# A nanobody against a DUF6922 domain-containing protein

The target was a DUF6922 domain-containing protein from Candidatus Sungbacteria.

Target sequence: METSMRVASLPEFFRPILWSYDMRQIDIWRDKKTIIVQSLNYGDLEHWQWLVRTYGREEIKKLLAEIPITEFRPRVRRLIMLIFGIEVFSHASRSTH

Starting nanobody, numbered sequentially along the chain: QVQLQESGGGLVQAGGSLRLSCAAAGRTSSIEEFGWFRQAPGKEREFVGTMDWSSGSTYYADSVKGRFIISRDNAKNTVYLQMNSLKPEDTAVYYCAAKVPSSSGHRRTNYWGQGTQVTVSS

The two are predicted to dock like this:
């Protein structure tokens, strides 16, 4: 079953990093990719911990394999790899040093 | 559709106070939320605080919590940022933003002001 019952709204500390969205209409499961990308790019430890508790490390790792490295700010790429056990981003296509 | 104008920036001594204003014009009835952001030289734009327009509920970045207060004047479509106990690290260009509905259900369209400079000297 693809559709699941809404369990709770996002914690209020997500307001700064999801500014361009209506948090009242965000579904934690339908909008999982957006929440993960925004949290890894702009969130702090509290956001990252919430992601792990909510989605689990393996599900986040699976999603990260589908997302181009260019979706992530350079400043967070190494930390993402360290925390989620990713040796390289699978979609790294840009030639950089 | 929405135009925002910040005012009230300037030079202030550390420990001082300053009040910024953000006046909205245009199609203001659709504004759902106002936000304050800031950008220091060489840094990325940083969230400061926000106010939900209908409820008046506010949320602040930890770095300003307890020192900055967002308030409003509904009749003037104006939001204020009262900045107290200012520190040199509060030096930045301060931007007002307004969030309105967009065609993408969950996404919102943002309008931004031009910014107003705040400089805090020690």
């Amino acid at each position: 079953m693809e559709t699941s019952m809404r369990v709770a709204s996002l914690p209020e500390f997500f307001r700064p990093i999801l500014w361009s969205y209506d948090m009242r209409q965000i579904d934690i499961w339908r909008d999982k990719k957006t929440i993960i990308v925004q949290s890894l790019n702009y969130g702090d430890l509290e956001h990252w911990q919430w992601l792990v508790r909510t989605y689990g490390r393996e599900e986040i790792k699976k999603l990260l394999a589908e997302i181009p490295i260019t979706e992530f700010r350079p400043r967070v790429r190494r930390l993402i790899m360290l925390i989620f056990g990713i040796e390289v981003f699978s979609h790294a296509s840009r030639s950089t040093h | 559709q929405v135009q925002l104008q910040e005012s009230g920036g300037g030079l202030v001594q550390a420990g001082g106070s300053l009040r910024l204003s953000c006046a909205a014009a245009g199609r203001t009835s659709s504004i759902e939320e106002f936000g304050w952001f800031r950008q220091a030289p060489g840094k990325e734009r940083e969230f400061v605080g926000t106010m939900d327009w209908s409820s008046g509920s506010t949320y602040y970045a930890d770095s300003v919590k307890g020192r900055f207060i967002i308030s409003r004047d509904n009749a003037k479509n104006t939001v204020y940022l009262q900045m107290n106990s200012l520190k040199p690290e509060d030096t930045a260009v301060y931007y007002c933003a307004a969030k309105v509905p967009s065609s993408s259900g969950h996404r919102r369209t943002n309008y931004w002001g031009q910014g107003t400079q705040v400089t805090v000297s020690s």

All structures and changes in binding described here were predicted by computation, and none was checked by experiment.

## CDR3 and its neighbours on the target's W19 loop

The first step, D52G/R108V, made predicted binding much stronger. In CDR2, D52 had formed a salt bridge with target R24, whereas G52 only grazed target R15. In CDR3, V108 gave up the arginine's salt bridge with target D22 but kept the backbone hydrogen bond to S20 and the packing against S20, Y21 and D22. Binder E32 now paired with R24, and binder S57 gained a hydrogen bond to R15, although binder K99 lost one to the W19 backbone. The two original salt bridges thus appeared dispensable, but neither mutation could be credited alone. This design became the running best.

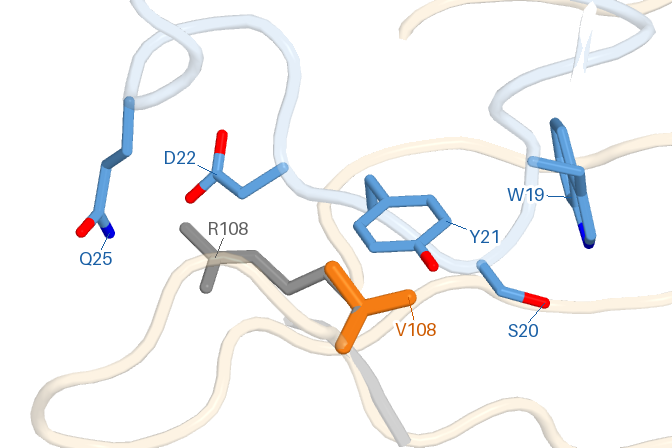
R108V beside target W19, S20, Y21, D22 and Q25, with the old side chain in gray, the new one in orange and target residues in blue. Each close-up shows one of several predicted models, with close polar atoms joined by dashes; the description keeps to bonds found in a majority of the models.

With K99L/N110L, the modelled interface deteriorated sharply. These CDR3 residues had hydrogen-bonded to the target loop, K99 to the Y21 backbone and N110 to S20, and K99 had also packed against W19. Leucine side chains cannot make such bonds, which may explain why no reliable binding mode emerged.

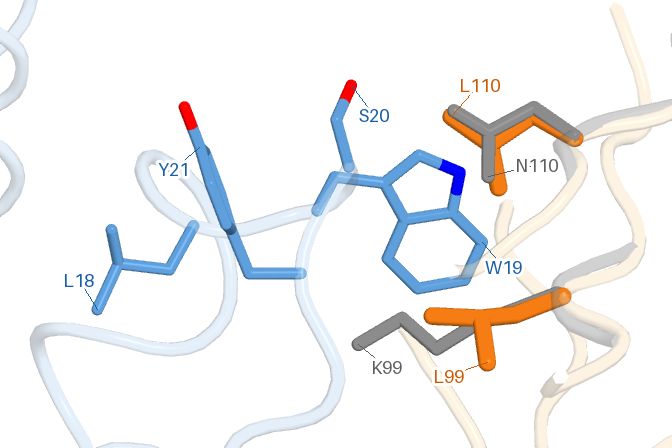
K99L/N110L superimposed on the earlier design's pose, with target L18, W19, S20 and Y21.

Predicted affinity rose with H106P in CDR3. The histidine had hydrogen-bonded to target R30 and D31. Proline lost those bonds, kept the backbone hydrogen bond to D22 and the contact with Q25, and added packing against Y21. Its ring probably suited the aromatic surface and may have stiffened CDR3 in a useful shape. The mutation was carried forward.

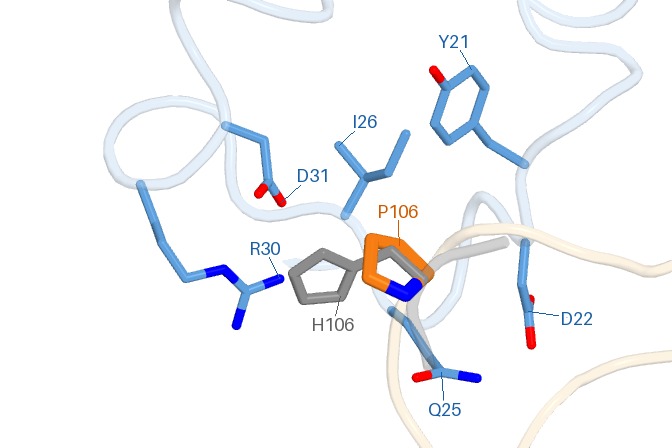
H106P with target Y21, D22, Q25, I26, R30 and D31.

## CDR1, CDR2 and the helix around target R15

The E33Y/S57R variant was predicted to bind far more weakly and could not be placed with confidence. E33 in CDR1 had formed a salt bridge with target R15 and touched W19, while S57 in CDR2 had hydrogen-bonded to R15. Removing a negative charge and adding a positive one plausibly made this region inhospitable to the target's arginine.

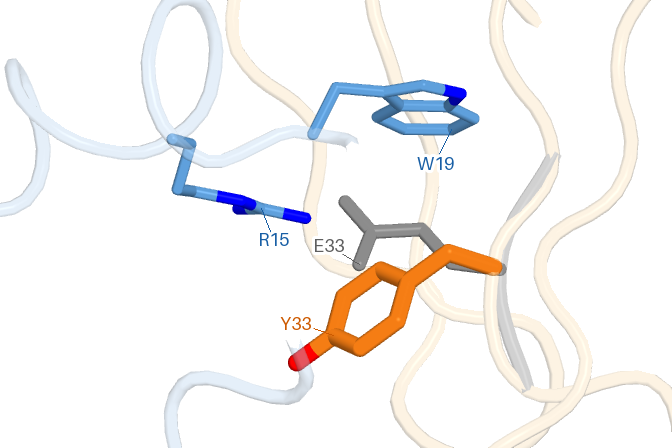
E33Y overlaid on the earlier design's pose, near target R15 and W19.

Y59S/R107K also brought a steep fall in predicted affinity, leaving the binding mode uncertain. Y59 in CDR2 had lain across E12, F13, R15 and P16 of a target helix, a surface that serine is too small to cover. R107 in CDR3 had both packed against and hydrogen-bonded to target Y21, and lysine preserved its charge without its flat guanidinium group. Either loss could have mattered.

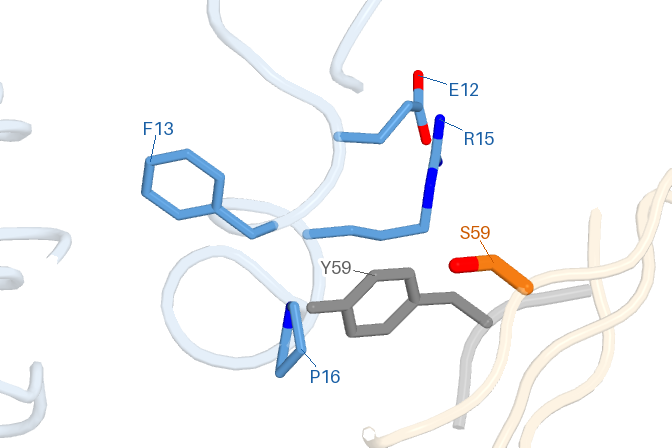
Y59S against target E12, F13, R15 and P16.

The next step, Y59H alone, made predicted binding much weaker. No dependable pose remained, so changing this one binder residue was enough to unsettle the model. Histidine is aromatic, but its smaller, more polar ring was apparently a poor substitute for tyrosine on the target helix.

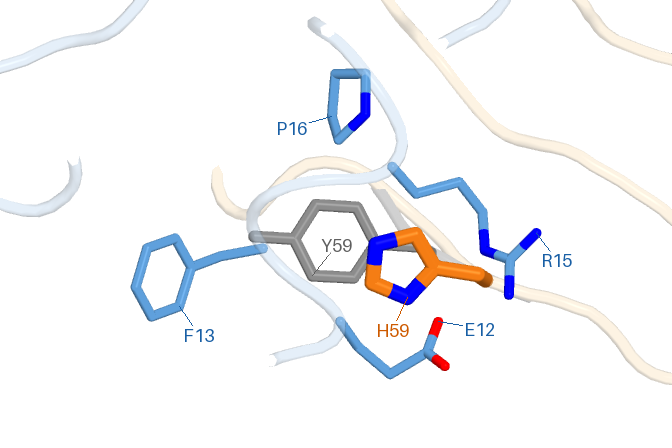
Y59H with target E12, F13, R15 and P16.

After E32R/Y59G, the modelled interface deteriorated badly, and the nanobody had no trustworthy placement. E32 in CDR1 had lain near the like-charged target D22 while forming a salt bridge with R24, so arginine would exchange one possible repulsion for another. Glycine removed the Y59 side chain altogether, which could have accounted for the result regardless of position 32.

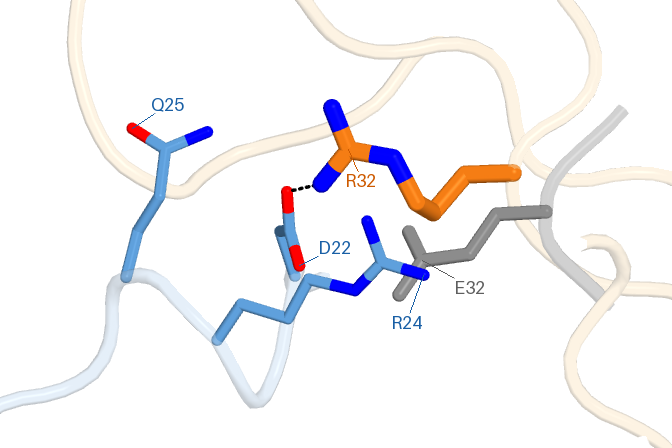
E32R near target D22, R24 and Q25.

## Around target W19, Y21 and D22

Predicted affinity fell a long way with K99I/P106H, and no convincing complex formed. Restoring H106 merely returned that position to its state after the first step, which had been modelled well. That pointed to K99I for the collapse. Isoleucine is nonpolar enough to lie against target W19, but lacks the amino group that had reached the Y21 backbone.

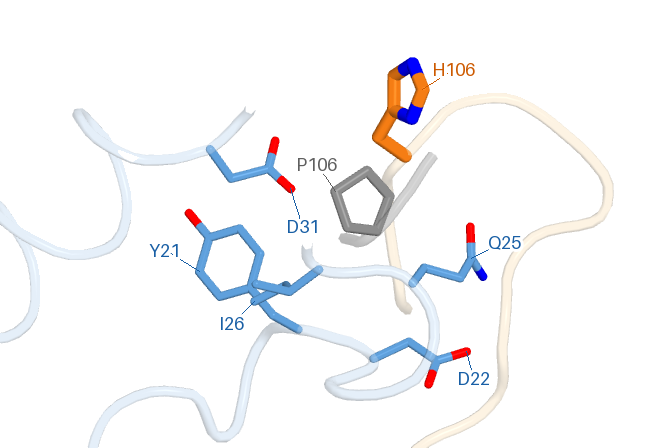
P106H laid onto the earlier design's pose, with target Y21, D22, Q25, I26 and D31.

G35L/R107S was predicted to bind much more weakly. G35 in CDR1 had scarcely reached target W19, and leucine added bulk there, while serine removed the long side chain that had rested on target Y21. Without a credible pose, this step alone could not show which change was responsible.

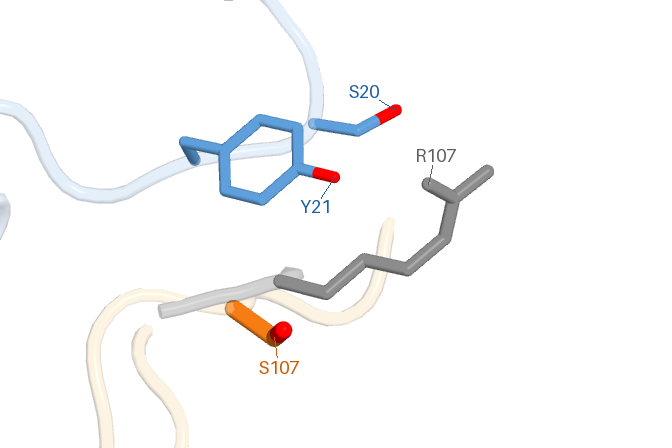
R107S beside target S20 and Y21.

For K99E/V108M, predicted binding was again far weaker, with no well-defined pose. Glutamate replaced the binder's hydrogen-bond donor with a negative group, a poor partner for a target backbone carbonyl. Methionine put a longer, more flexible chain where valine had fitted against target S20, Y21 and D22, but its own effect could not be separated.

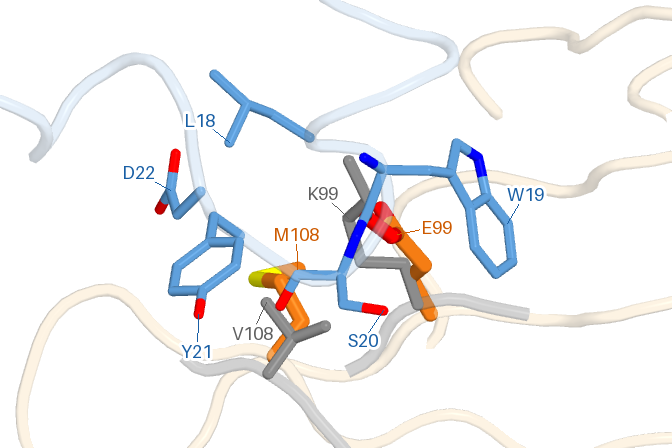
K99E/V108M with target L18, W19, S20, Y21 and D22.

With E32I/G35L, the modelled interface improved. I32 packed against target D22, removing the like-charge encounter at the cost of the R24 salt bridge, and L35 packed against target W19. The surroundings adjusted: binder E33, T50 and A97 left W19, T50 moved onto R15, and K99 and N110 gained hydrogen bonds to the backbones of L18 and W19, respectively. Relief of repulsion and a closer fit around the tryptophan may both have helped. Because L35 was accommodated here, R107S became the likelier cause of the G35L/R107S result. Both mutations joined the running best.

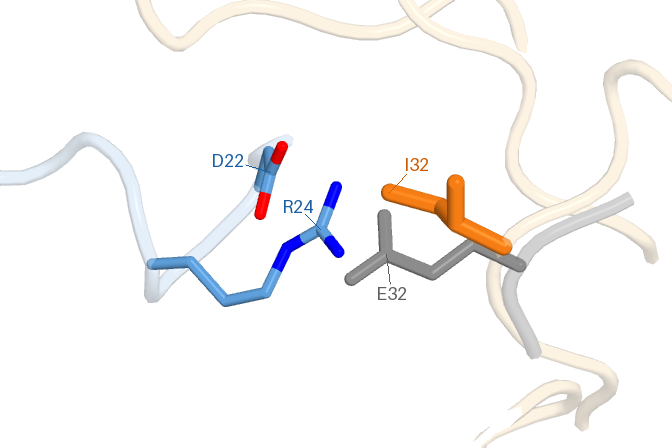
E32I with target D22 and R24.

Predicted affinity fell with T58Y/R107I. Position 58 in CDR2 made only glancing contact with target R15, whether threonine or tyrosine. I107 still packed against target Y21 but could not hydrogen-bond to it, and binder S57 lost its backbone hydrogen bond to R15. The missing bonds offered a plausible explanation, though the cost could not be divided between the mutations.

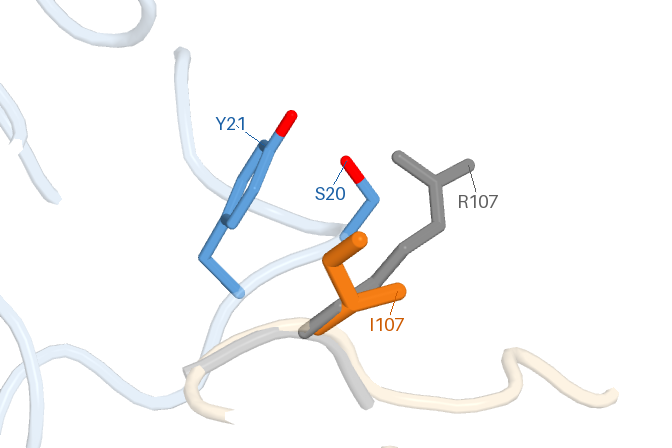
R107I next to target S20 and Y21.

T58E/P106H likewise weakened predicted binding. E58 remained at the fringe of target R15 and formed no salt bridge. H106 made hydrogen bonds to target R30 and the Q25 backbone, but lost the proline's packing against Y21 and I26. This agreed with the earlier preference for proline, although E58 may have contributed.

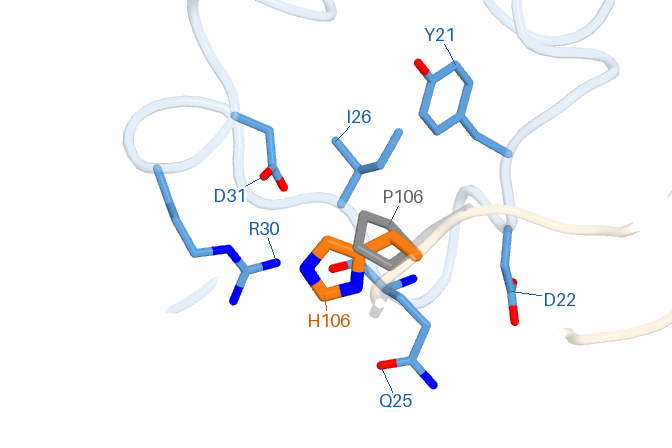
P106H among target Y21, D22, Q25, I26, R30 and D31.

## Target R15, W19 and the surrounding surface

The modelled interface deteriorated greatly with L35A/T50W. A35 no longer made steady contact with the target, giving up the packing on W19. In CDR2, W50 touched target R15 as threonine had, but binder S57 lost its hydrogen bonds to R15. Binder K99 lost its bond to the L18 backbone and now lay near the like-charged R15. Shrinking one side chain while enlarging the other seemed to disturb the surrounding polar contacts.

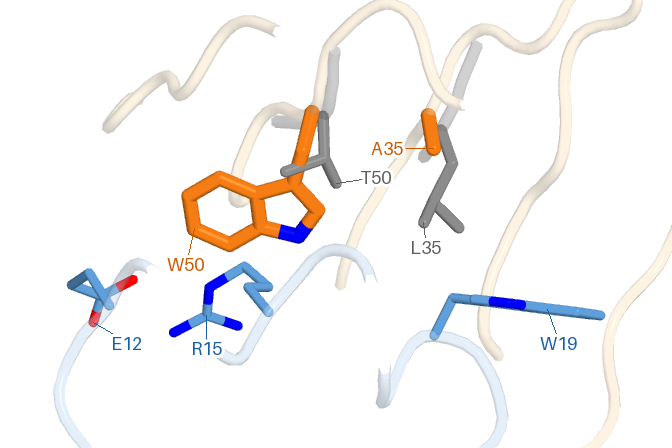
L35A/T50W with target E12, R15 and W19.

T50D/G52L left predicted affinity essentially unchanged. D50 formed a salt bridge with target R15 and L52 packed against the same residue, but binder E33 lost its own bridge to it. The arginine had apparently just changed partners, and the running best was retained.

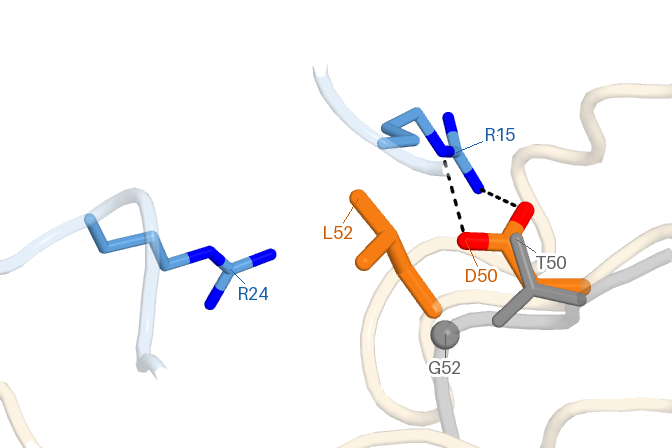
T50D/G52L near target R15 and R24.

On its own, K99V made predicted binding far weaker. The lysine had packed against target W19 and hydrogen-bonded to the backbones of L18 and Y21, whereas valine kept no lasting target contact. Binder I32 also left D22, and S57 lost its bonds to R15. Together with the leucine, isoleucine and glutamate variants, this suggested that the position needed both lysine's reach and its amino group.

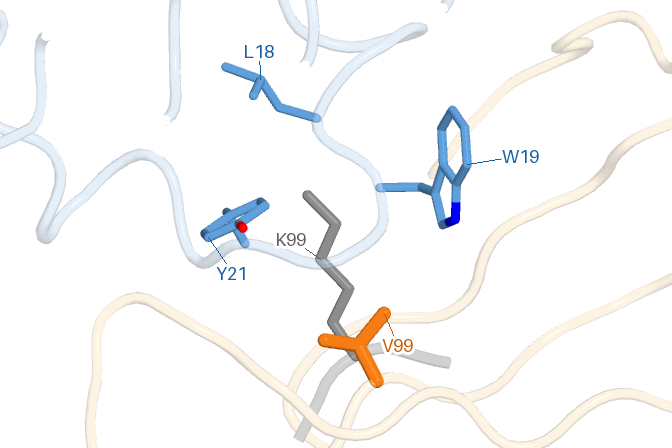
K99V with target L18, W19 and Y21.

T50P caused a large drop in predicted affinity, and the complex could no longer be modelled with confidence. T50 had only packed against target R15, and aspartate had been tolerated there alongside L52, so the lost contact hardly explained the result. Proline, which restricts the backbone and lacks an amide hydrogen, may have distorted the strand at the base of CDR2.

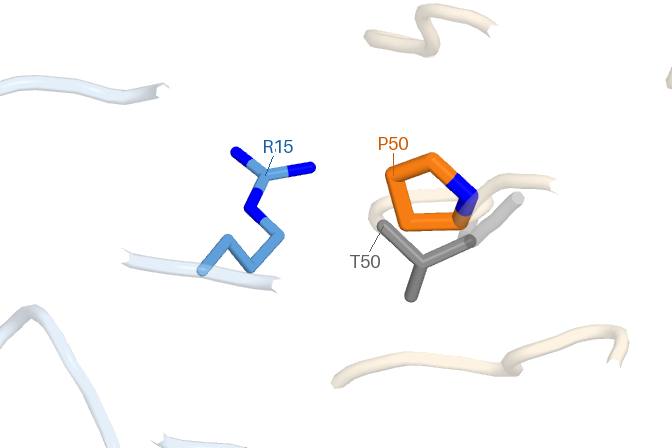
T50P beside target R15.

The Y59M/P106M variant was predicted to bind much more weakly. M59 touched the same target helix residues as tyrosine, and M106 kept the proline's contacts while extending to target D31 and T34. The contacts therefore did not explain the loss. One possibility was that flexible chains paid more to settle into place than the rings they replaced.

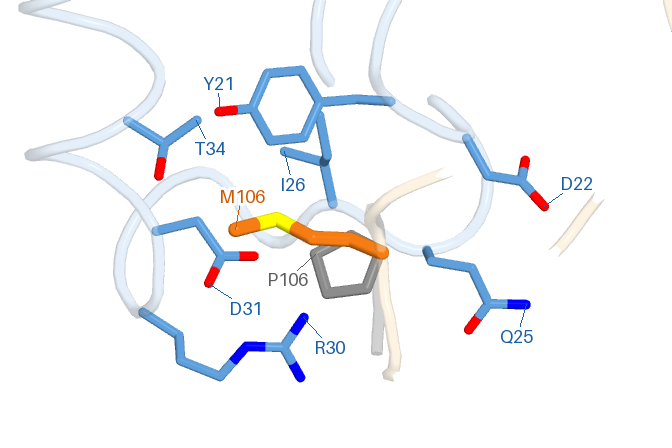
P106M with target Y21, D22, Q25, I26, R30, D31 and T34.

With Y59R, the modelled interface deteriorated severely. R59 still packed against target E12, F13 and P16 but lost contact with R15, as binder S57 lost its hydrogen bonds to that residue. Repulsion between the arginines may have added to the cost of removing the tyrosine ring.

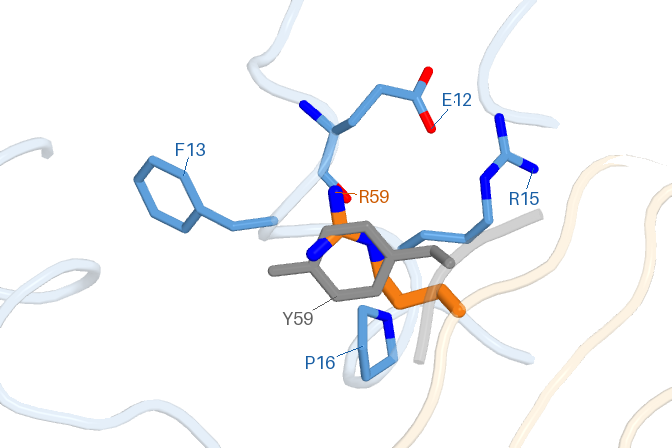
Y59R against target E12, F13, R15 and P16.

## The interface as a whole

The best design carried E32I/G35L/D52G/H106P/R108V. Its complex was modelled with confidence, and it was predicted to bind much more tightly than the starting nanobody.

Final sequence: QVQLQESGGGLVQAGGSLRLSCAAAGRTSSIIEFLWFRQAPGKEREFVGTMGWSSGSTYYADSVKGRFIISRDNAKNTVYLQMNSLKPEDTAVYYCAAKVPSSSGPRVTNYWGQGTQVTVSS

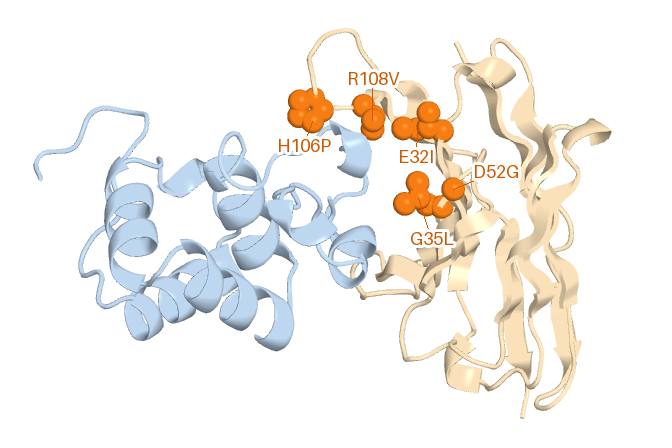
The whole final complex, with the target in pale blue, the binder in pale orange and side chains that differ from the start as orange spheres.

The predictions favored a binder that gripped both the target's L18–D22 loop and the helix before it. On the loop, they favored lysine at binder position 99 to cross W19 and bond to the backbone, and proline at 106 to pack against Y21 and Q25. With less certainty, since these changed only in pairs, they favored nonpolar I32, L35 and V108, a hydrogen-bonding N110, and R107 on Y21.

On the helix, the models favored the broad ring of binder Y59, with an acidic partner and a small polar residue, here E33 and S57, for target R15. Three framework contacts persisted but were never varied: F37 on target W19, F47 on P16, and E44 with R73 and R75.

The predictions argued against replacing K99 or Y59, putting proline at 50, or bringing positive charge near target R15. They also gave no reason to add contacts for their own sake: a new salt bridge could simply displace an old one, and designs with a compact ring at 106 fared better than those whose side chains reached more of the target.